# Designing a minibinder against a bacterial flavin reductase family protein

The target, a bacterial flavin reductase family protein: MSAQPLTHPTVPPDVHLDLRTAFGQAAASTWVVTGSGERGPVGFTAISIISVSLTPPLVSFNISKNSSSLVTLAHTGRAALHLLGEGQEALAQRFARDRSKRFVDDDVWAYDDHGLPRLRDVRVRLITRVQDLVDAGDSFVTIARVEHATTVPGRPLLHHAGAYAPLATPTTAGA

The starting binder: MDERIERALRRRARRFIRRLRELAGESPDDVRLHFDPDQGTLILTLRRSSDSEVRIIFKPEPR

Predicted structure:
């Protein structure tokens, strides 16, 4: 009995662990997605922002089917995407964890001229219109068209192996 | 089995619409459902204003 299992190449049964472990090794930029509707502001931390097209300017991001932000984004069709920078680990955690404290009245955020929450001191801000929500298992893949972009130079906040860290300064050849 | 797939997807879309109306506090100006039998997908189109349109594309659950 035991000798046969030791000699058999059996596939581990936990595919969920394999995917979590695998993507934990991939570094990702850390973003916060925000929106606002009649019931107030919504937002969440995202590590799945991908450039899809430059012409037209399209991006994608995933949103869980259980997300408290989903209905607001689907209804309003508007989202602002914020690339976080070095030193903003606490802001990333704020929008990943405690929903009740994401939009406390403080100096971290304010509504912009489009009625969307703007987070202070981010590296990139994209103002978008949500175009499509595509069914993808436990999430929707969101396709959004970028209408405005602002960029401030600086090191982005990365997410890797369950931790946040700023991007290290690249080494340049012939320095 | 297109009819079973279409009925299931229409139930999911109706649940989504009900959740949206209950939680958003506003109604879209127009709500449309279209089943694509070639793809086996249901497209829910929400128009909130003259210039706002969102499509939600529902797919059958894997068996």
């Amino acid at each position: 009995m035991s000798a046969q299992p030791l000699t058999h190449p059996t596939v581990p049964p936990d595919v969920h662990l394999d995917l979590r472990t695998a993507f934990g090794q991939a570094a990702a930029s850390t973003w916060v997605v925000t929106g606002s509707g009649e019931r107030g502001p919504v937002g969440f931390t995202a590590i799945s922002i991908i450039s899809v097209s430059l012409t037209p300017p399209l991006v994608s991001f995933n949103i869980s089917k259980n997300s408290s932000s989903l209905v607001t984004l689907a209804h309003t069709g508007r989202a602002a995407l914020h690339l976080l920078g070095e030193g903003q680990e606490a802001l990333a955690q704020r929008f990943a964890r405690d929903r009740s404290k994401r939009f406390v009245d403080d100096d971290v955020w304010a509504y912009d001229d489009h009625g969307l929450p703007r987070l202070r001191d981010v590296r990139v801000r994209l103002i978008t219109r949500v175009q499509d929500l595509v069914d993808a298992g436990d999430s929707f893949v969101t396709i959004a068209r970028v209408e405005h972009a602002t960029t401030v130079p600086g090191r982005p906040l990365l997410h890797h192996a369950g931790a946040y860290a700023p991007l290290a300064t690249p080494t340049t050849a012939g320095a | 089995m297109d009819e079973r797939i279409e009925r299931a997807l229409r139930r999911r879309a109706r649940r989504f619409i009900r959740r949206l109306r209950e939680l958003a506090g506003e109604s879209p100006d127009d709500v449309r459902l279209h089943f694509d039998p070639d793809q086996g997908t249901l497209i829910l189109t929400l128009r909130r204003s003259s210039d706002s349109e969102v499509r939600i594309i529902f797919k059958p659950e894997p068996r």

All the structures and binding outcomes we discuss are computed, and none has been measured.

## A24M, R48F and I56T

We begin with A24M, R48F and I56T in the binder, and the predicted effect is negative. On the binder's helix, Met24 reaches target Val71 as well as His75, which Ala24 already touched. On its second strand, Phe48 still rests on target His75 but gives up arginine's hydrogen bond to it and the contact with Thr76. On its third strand, Thr56 keeps isoleucine's partners, target Leu133 and Phe140, while offering them less nonpolar surface. Either strand change could be costly, and the starting design remains our incumbent.

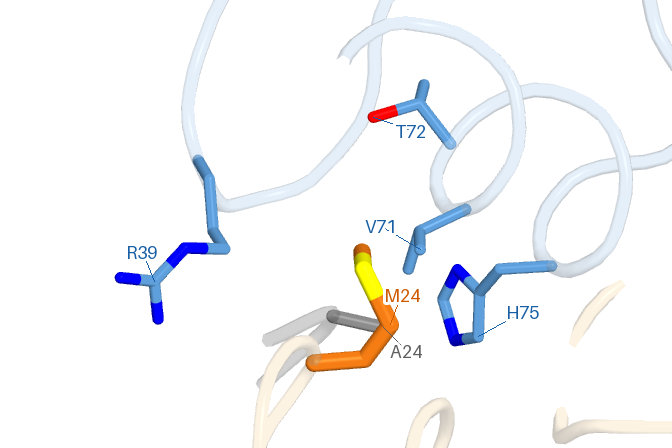
A24M near target Arg39, Val71, Thr72 and His75, with the old side chain gray, the new one orange and target residues blue. In every panel, a dashed line is a polar contact in that particular model; some don't hold up in repeat predictions, and the text doesn't count them.

## A24S, E26R and I57L

Together, A24S, E26R and I57L are predicted to diminish binding sharply. Binder Ser24 only grazes the target. In the following loop, Arg26 removes a like-charge pairing with target Glu38 but leaves His75. Binder Leu57 keeps its backbone hydrogen bonds to target Leu133 and Asp135, yet loses isoleucine's packing against Asp132 and Val134. Strand pairing alone may not be enough.

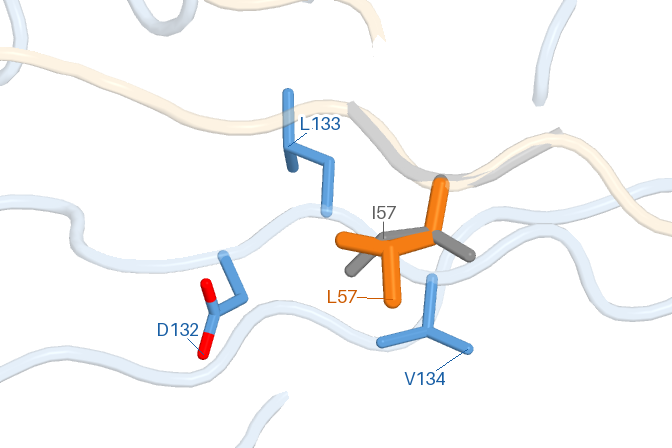
I57L beside target Asp132, Leu133 and Val134.

## A24P and I56L

The variant with A24P and I56L is predicted to be deleterious. Binder Pro24 trades target His75 for Arg39, and the backbone hydrogen bonds from binder Glu22 and Leu23 to Arg39 disappear. Proline has no amide hydrogen, so it may disturb this end of the helix. Leu56 touches the same target residues as isoleucine, though its different shape could also matter.

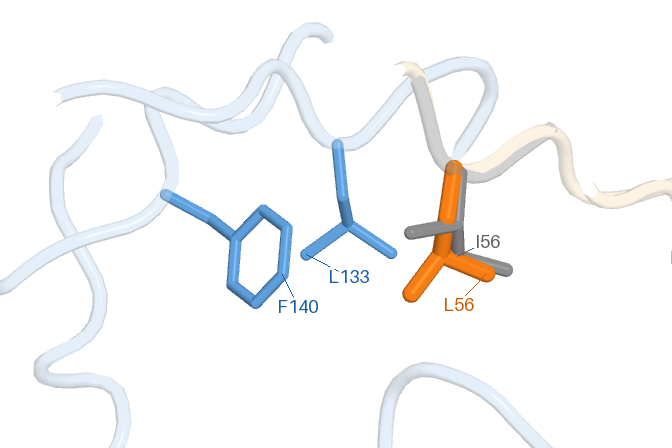
I56L against target Leu133 and Phe140.

## E53W and F58H

For E53W with F58H, both on the binder's third strand, the predicted effect is strongly negative. Trp53, like the glutamate before it, hardly meets target Val130 and Gln131. His58 gives up phenylalanine's packing against target Phe140, and binder Ile57 loses target Asp132. A polar ring plausibly suits this aromatic neighbor less well.

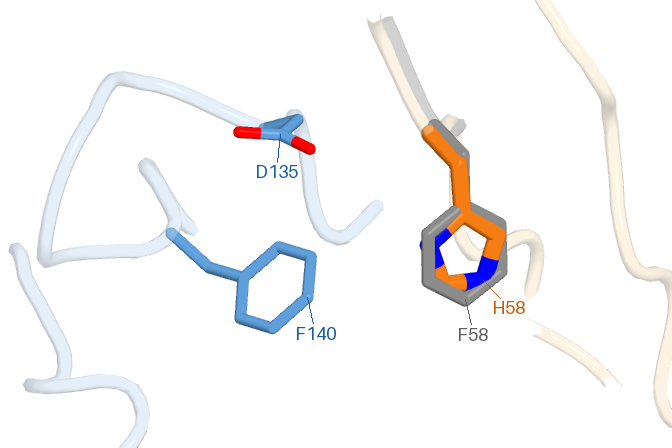
F58H near target Asp135 and Phe140.

## L20N, S27Y and K59N

Next come L20N, S27Y and K59N, which are predicted to diminish binding. On the binder's helix, Leu20 spans target Val71 and His75, whereas polar Asn20 keeps only Val71. Tyr27, in a loop, finds no lasting partner. Just past the third strand, Asn59 loses lysine's packing and backbone hydrogen bond with target Asp135. Both parts of the interface give something up.

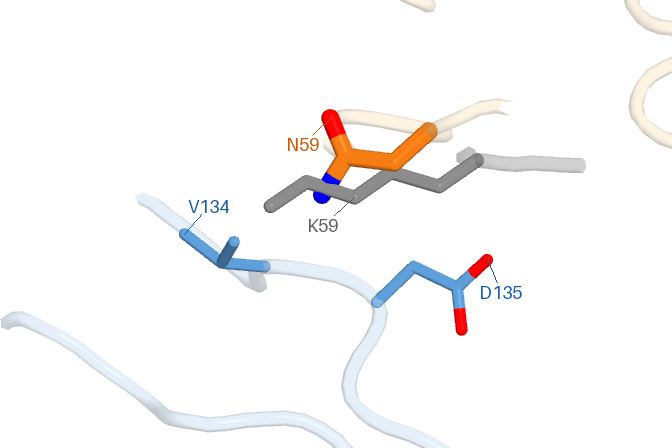
K59N beside target Val134 and Asp135.

## L20Y, V54S and R55H

Combining L20Y, V54S and R55H is predicted to be highly deleterious. Binder Tyr20 keeps leucine's partners and adds a hydrogen bond to target His75. On the third strand, Ser54 exchanges valine's packing on target Ala74 and Val130 for a hydrogen bond to the Val130 backbone. His55 preserves the strand pairing, but arginine's salt bridge to target Asp132 becomes a hydrogen bond. The new polar contacts apparently fail to repay what is lost.

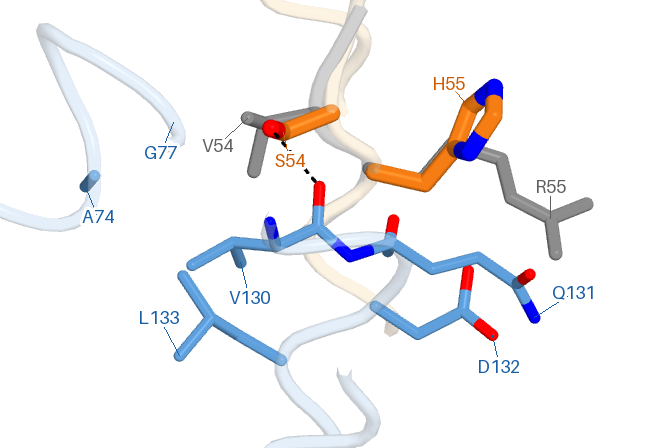
R55H and V54S among target Ala74, Gly77 and Val130 through Leu133.

## L23E, L46V and R48H

With L23E, L46V and R48H, the predicted effect is positive. Binder Glu23 still lies against target Val71, although the backbone hydrogen bond to Arg39 goes. On the second strand, Val46 stays marginal, and His48 retains arginine's hydrogen bond to target His75 and its packing on His75 and Thr76. Elsewhere, binder Pro28 gains target His75 and binder Val54 gains Leu133. The fit may be snugger, but no single substitution can take the credit. All three carry forward in the new incumbent.

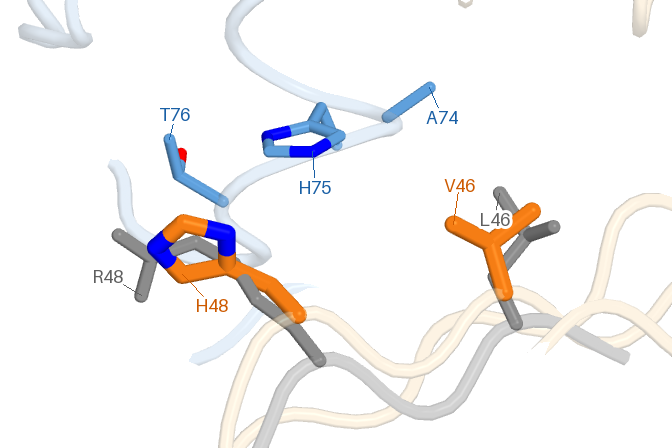
R48H and L46V near target Ala74, His75 and Thr76.

## V54T and R63Q

The pair V54T and R63Q is predicted to be neutral. Threonine is shaped like valine but carries a hydroxyl. Binder Thr54 keeps packing on target Val130 and hydrogen-bonds to its backbone, while letting go of Ala74 and Leu133, perhaps an even trade. The binder's terminal residue 63 has no stable target contact in either form. The incumbent stays.

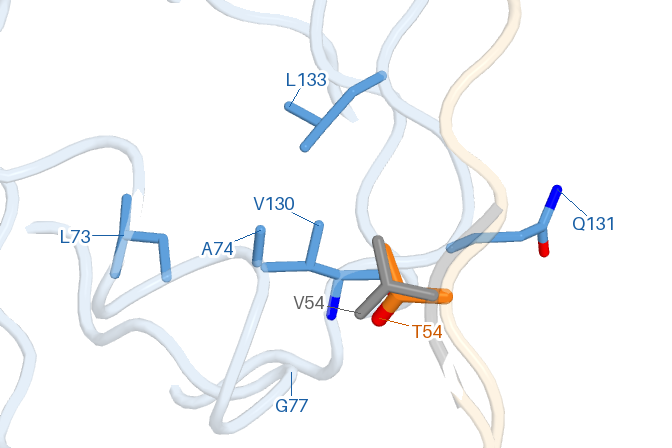
V54T surrounded by target Leu73, Ala74, Gly77, Val130, Gln131 and Leu133.

## L20S and I56F

L20S with I56F is predicted to diminish binding greatly. Binder Ser20 is too short to maintain leucine's packing on target Val71 and His75. Binder Phe56 adds target Ala74 to Leu133 and Phe140, but binder Phe16 loses that same Ala74. We may be opening a gap in one place and crowding another.

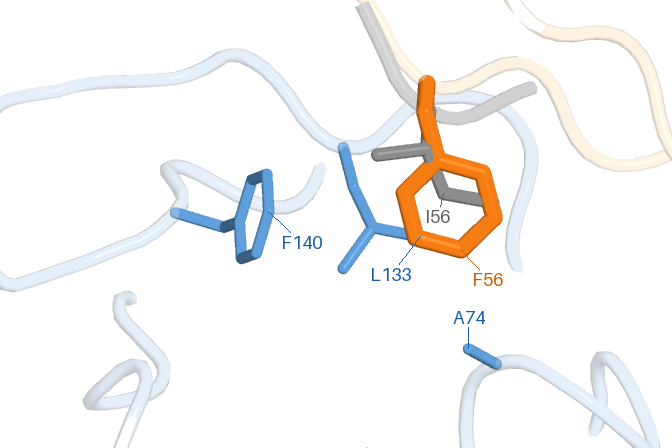
I56F against target Ala74, Leu133 and Phe140.

## S52D, V54T and E61K

For S52D, V54T and E61K, the predicted effect is negligible. On the binder's third strand, Asp52 replaces serine's hydrogen bond to the backbone of target Thr76 with a salt bridge to Arg129. Thr54 repeats its earlier trade, and residue 61, in the tail, stays clear of the target. An exposed salt bridge may add little, since water already satisfies both charges. None of these is kept here.

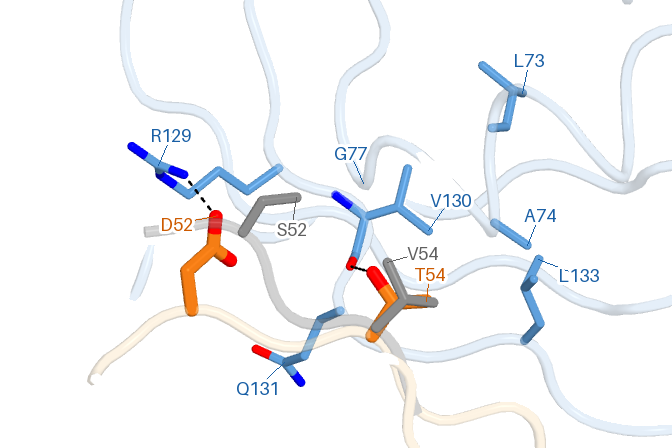
V54T and S52D near target Ala74, Arg129, Val130, Leu133 and their neighbors.

## R12L and F16W

Two helix substitutions, R12L and F16W, are predicted to be deleterious. Binder Leu12 escapes arginine's proximity to positively charged target Lys65, but forfeits the salt bridge with Asp135. Binder Trp16 keeps target Leu70 and Phe140 and loses Ala74, so the larger ring may fit less well than phenylalanine. Binder Lys59 also loses its backbone hydrogen bond to target Asp135.

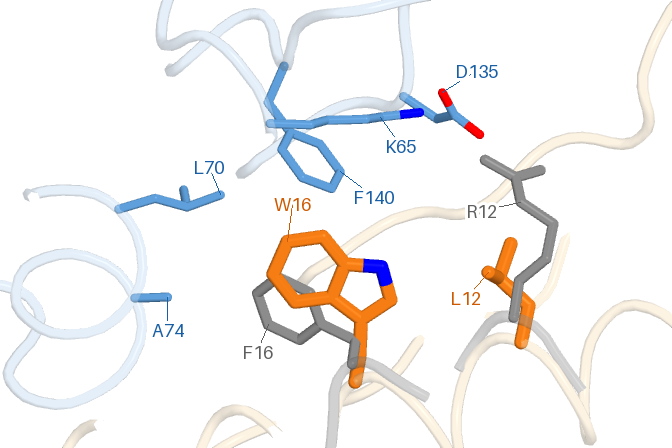
F16W and R12L near target Lys65, Leu70, Ala74, Asp135 and Phe140.

## F16V and E26Y

When we make F16V and E26Y, the predicted effect is severely negative. Binder Phe16 covered target Leu70, Ala74 and Phe140, while the much smaller valine merely brushes Phe140. In the loop, Tyr26 removes the like-charge pairing with target Glu38 but largely loses glutamate's packing there and on His75. Uncovering the hydrophobic patch is a likely cost.

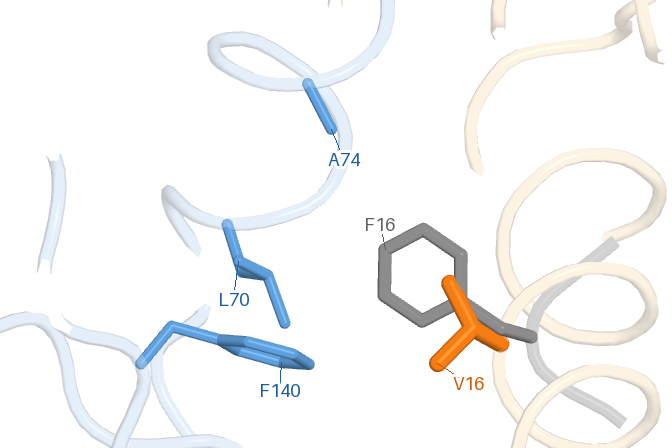
F16V facing target Leu70, Ala74 and Phe140.

## R19L and V54T

R19L together with V54T is predicted to boost binding. On the binder's helix, Leu19 gives up arginine's hydrogen bonds to the backbone of target Lys65 and Ser67 but keeps Val71, a natural partner for a nonpolar side chain. Thr54 again bonds to the backbone of target Val130. Binder Leu20 gains target Ala74, and binder Glu23 gains a hydrogen bond to Thr72. Earlier Thr54 variants were neutral, which points toward Leu19 without isolating it. Both substitutions join the incumbent.

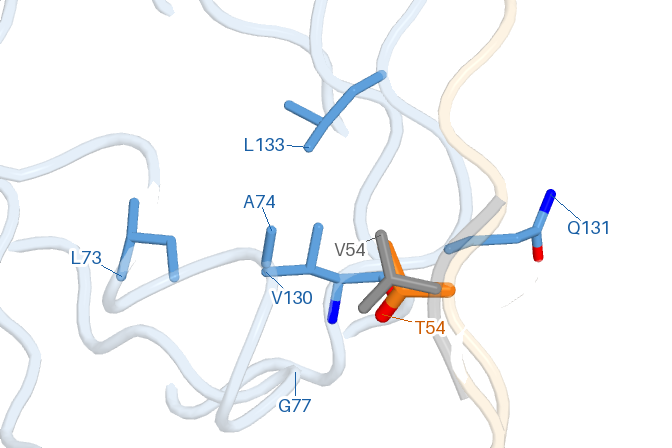
V54T beside target Leu73, Ala74, Gly77, Val130, Gln131 and Leu133.

## L19S, H48F and S49T

The variant carrying L19S, H48F and S49T is predicted to be strongly deleterious. Binder Ser19 still touches target Val71, with less nonpolar surface. Binder His48 hydrogen-bonded to the backbone of target His75 and packed on Thr76 and Gly77, whereas Phe48 only leans on His75. Binder Asp29 and Thr54 lose their hydrogen bonds to the target too, and residue 49 stays off the interface. As in our first variant, phenylalanine seems a poor replacement for a hydrogen-bonding residue 48.

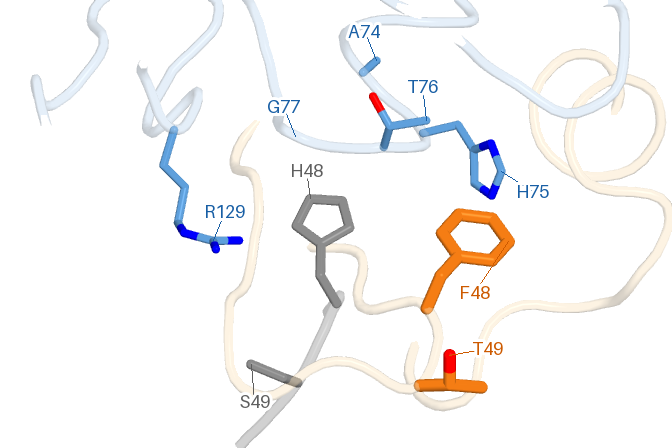
H48F and S49T near target Ala74 through Gly77 and Arg129.

## F16R and L19P

F16R and L19P are predicted to diminish binding by a wide margin. Binder Arg16 leaves target Leu70 and Ala74 for Phe140 and Lys65, hydrogen-bonding to the latter's backbone. Pro19 still meets target Val71, but proline tends to distort a helix. Binder Glu23 swaps target Thr72 for a salt bridge with Arg39, which suggests the helix sits differently.

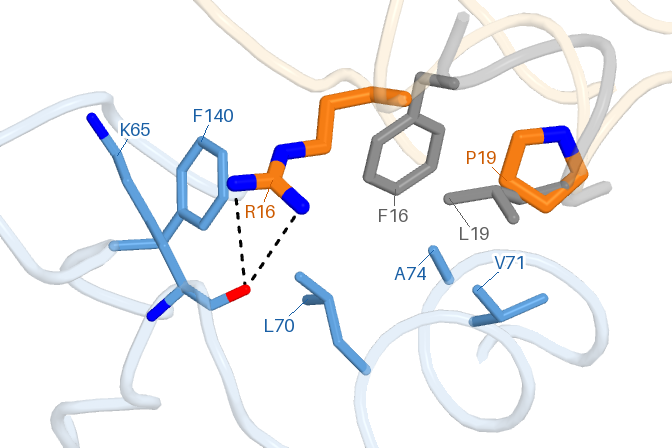
F16R and L19P near target Lys65, Leu70, Val71, Ala74 and Phe140.

## R12E and S52D

The charge changes R12E and S52D are predicted to be neutral overall. Binder Glu12 no longer crowds target Lys65 with a like charge, but turns the salt bridge with Asp135 into a like-charge pairing. Binder Asp52 converts serine's hydrogen bond with target Arg129 into a salt bridge. The effects may cancel or both be small, and the incumbent stands.

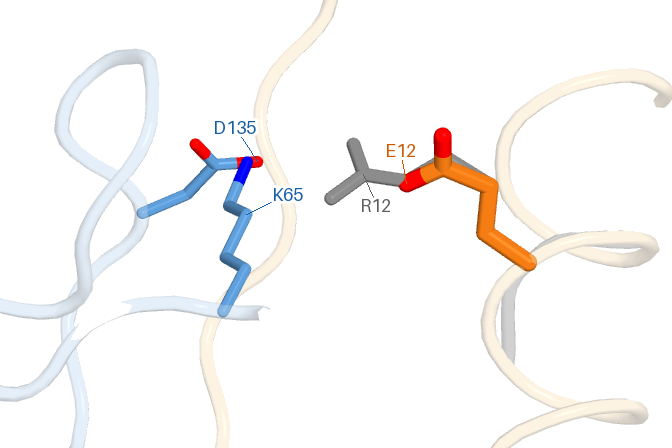
R12E near target Lys65 and Asp135.

## The best design and what this target wants

Our best design carries R19L, L23E, L46V, R48H and V54T. Its modelled interface is confident, and it is predicted to bind far better than the starting design.

Its sequence: MDERIERALRRRARRFIRLLREEAGESPDDVRLHFDPDQGTLILTVRHSSDSETRIIFKPEPR

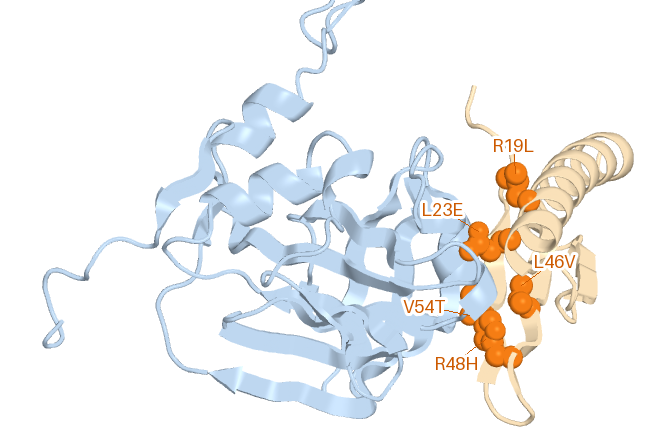
The whole final complex, with the target pale blue, the binder pale orange and side chains that differ from the start as orange spheres.

Substitutions always came in groups, so advice on single positions is inference. The predictions favor a binder helix that lays nonpolar side chains across target Leu70, Val71, Ala74 and His75: phenylalanine at 16 and leucine at 19 and 20. Binder Glu23 adds a hydrogen bond to target Thr72. Around target His75 and Thr76, they favor a residue 48 that both packs and hydrogen-bonds, as histidine does.

They also favor a binder strand paired with the target's backbone at Gln131, Leu133 and Asp135. Along that strand and just beyond, keep valine or threonine at 54, arginine at 55, isoleucine at 56 and 57, phenylalanine at 58 and lysine at 59. Charges at binder positions 12 and 52 seem more negotiable.

The predictions argue against proline in the helix, shrinking or enlarging residues 16 and 20, phenylalanine at 48, and giving up well-fitted nonpolar packing for an extra polar contact.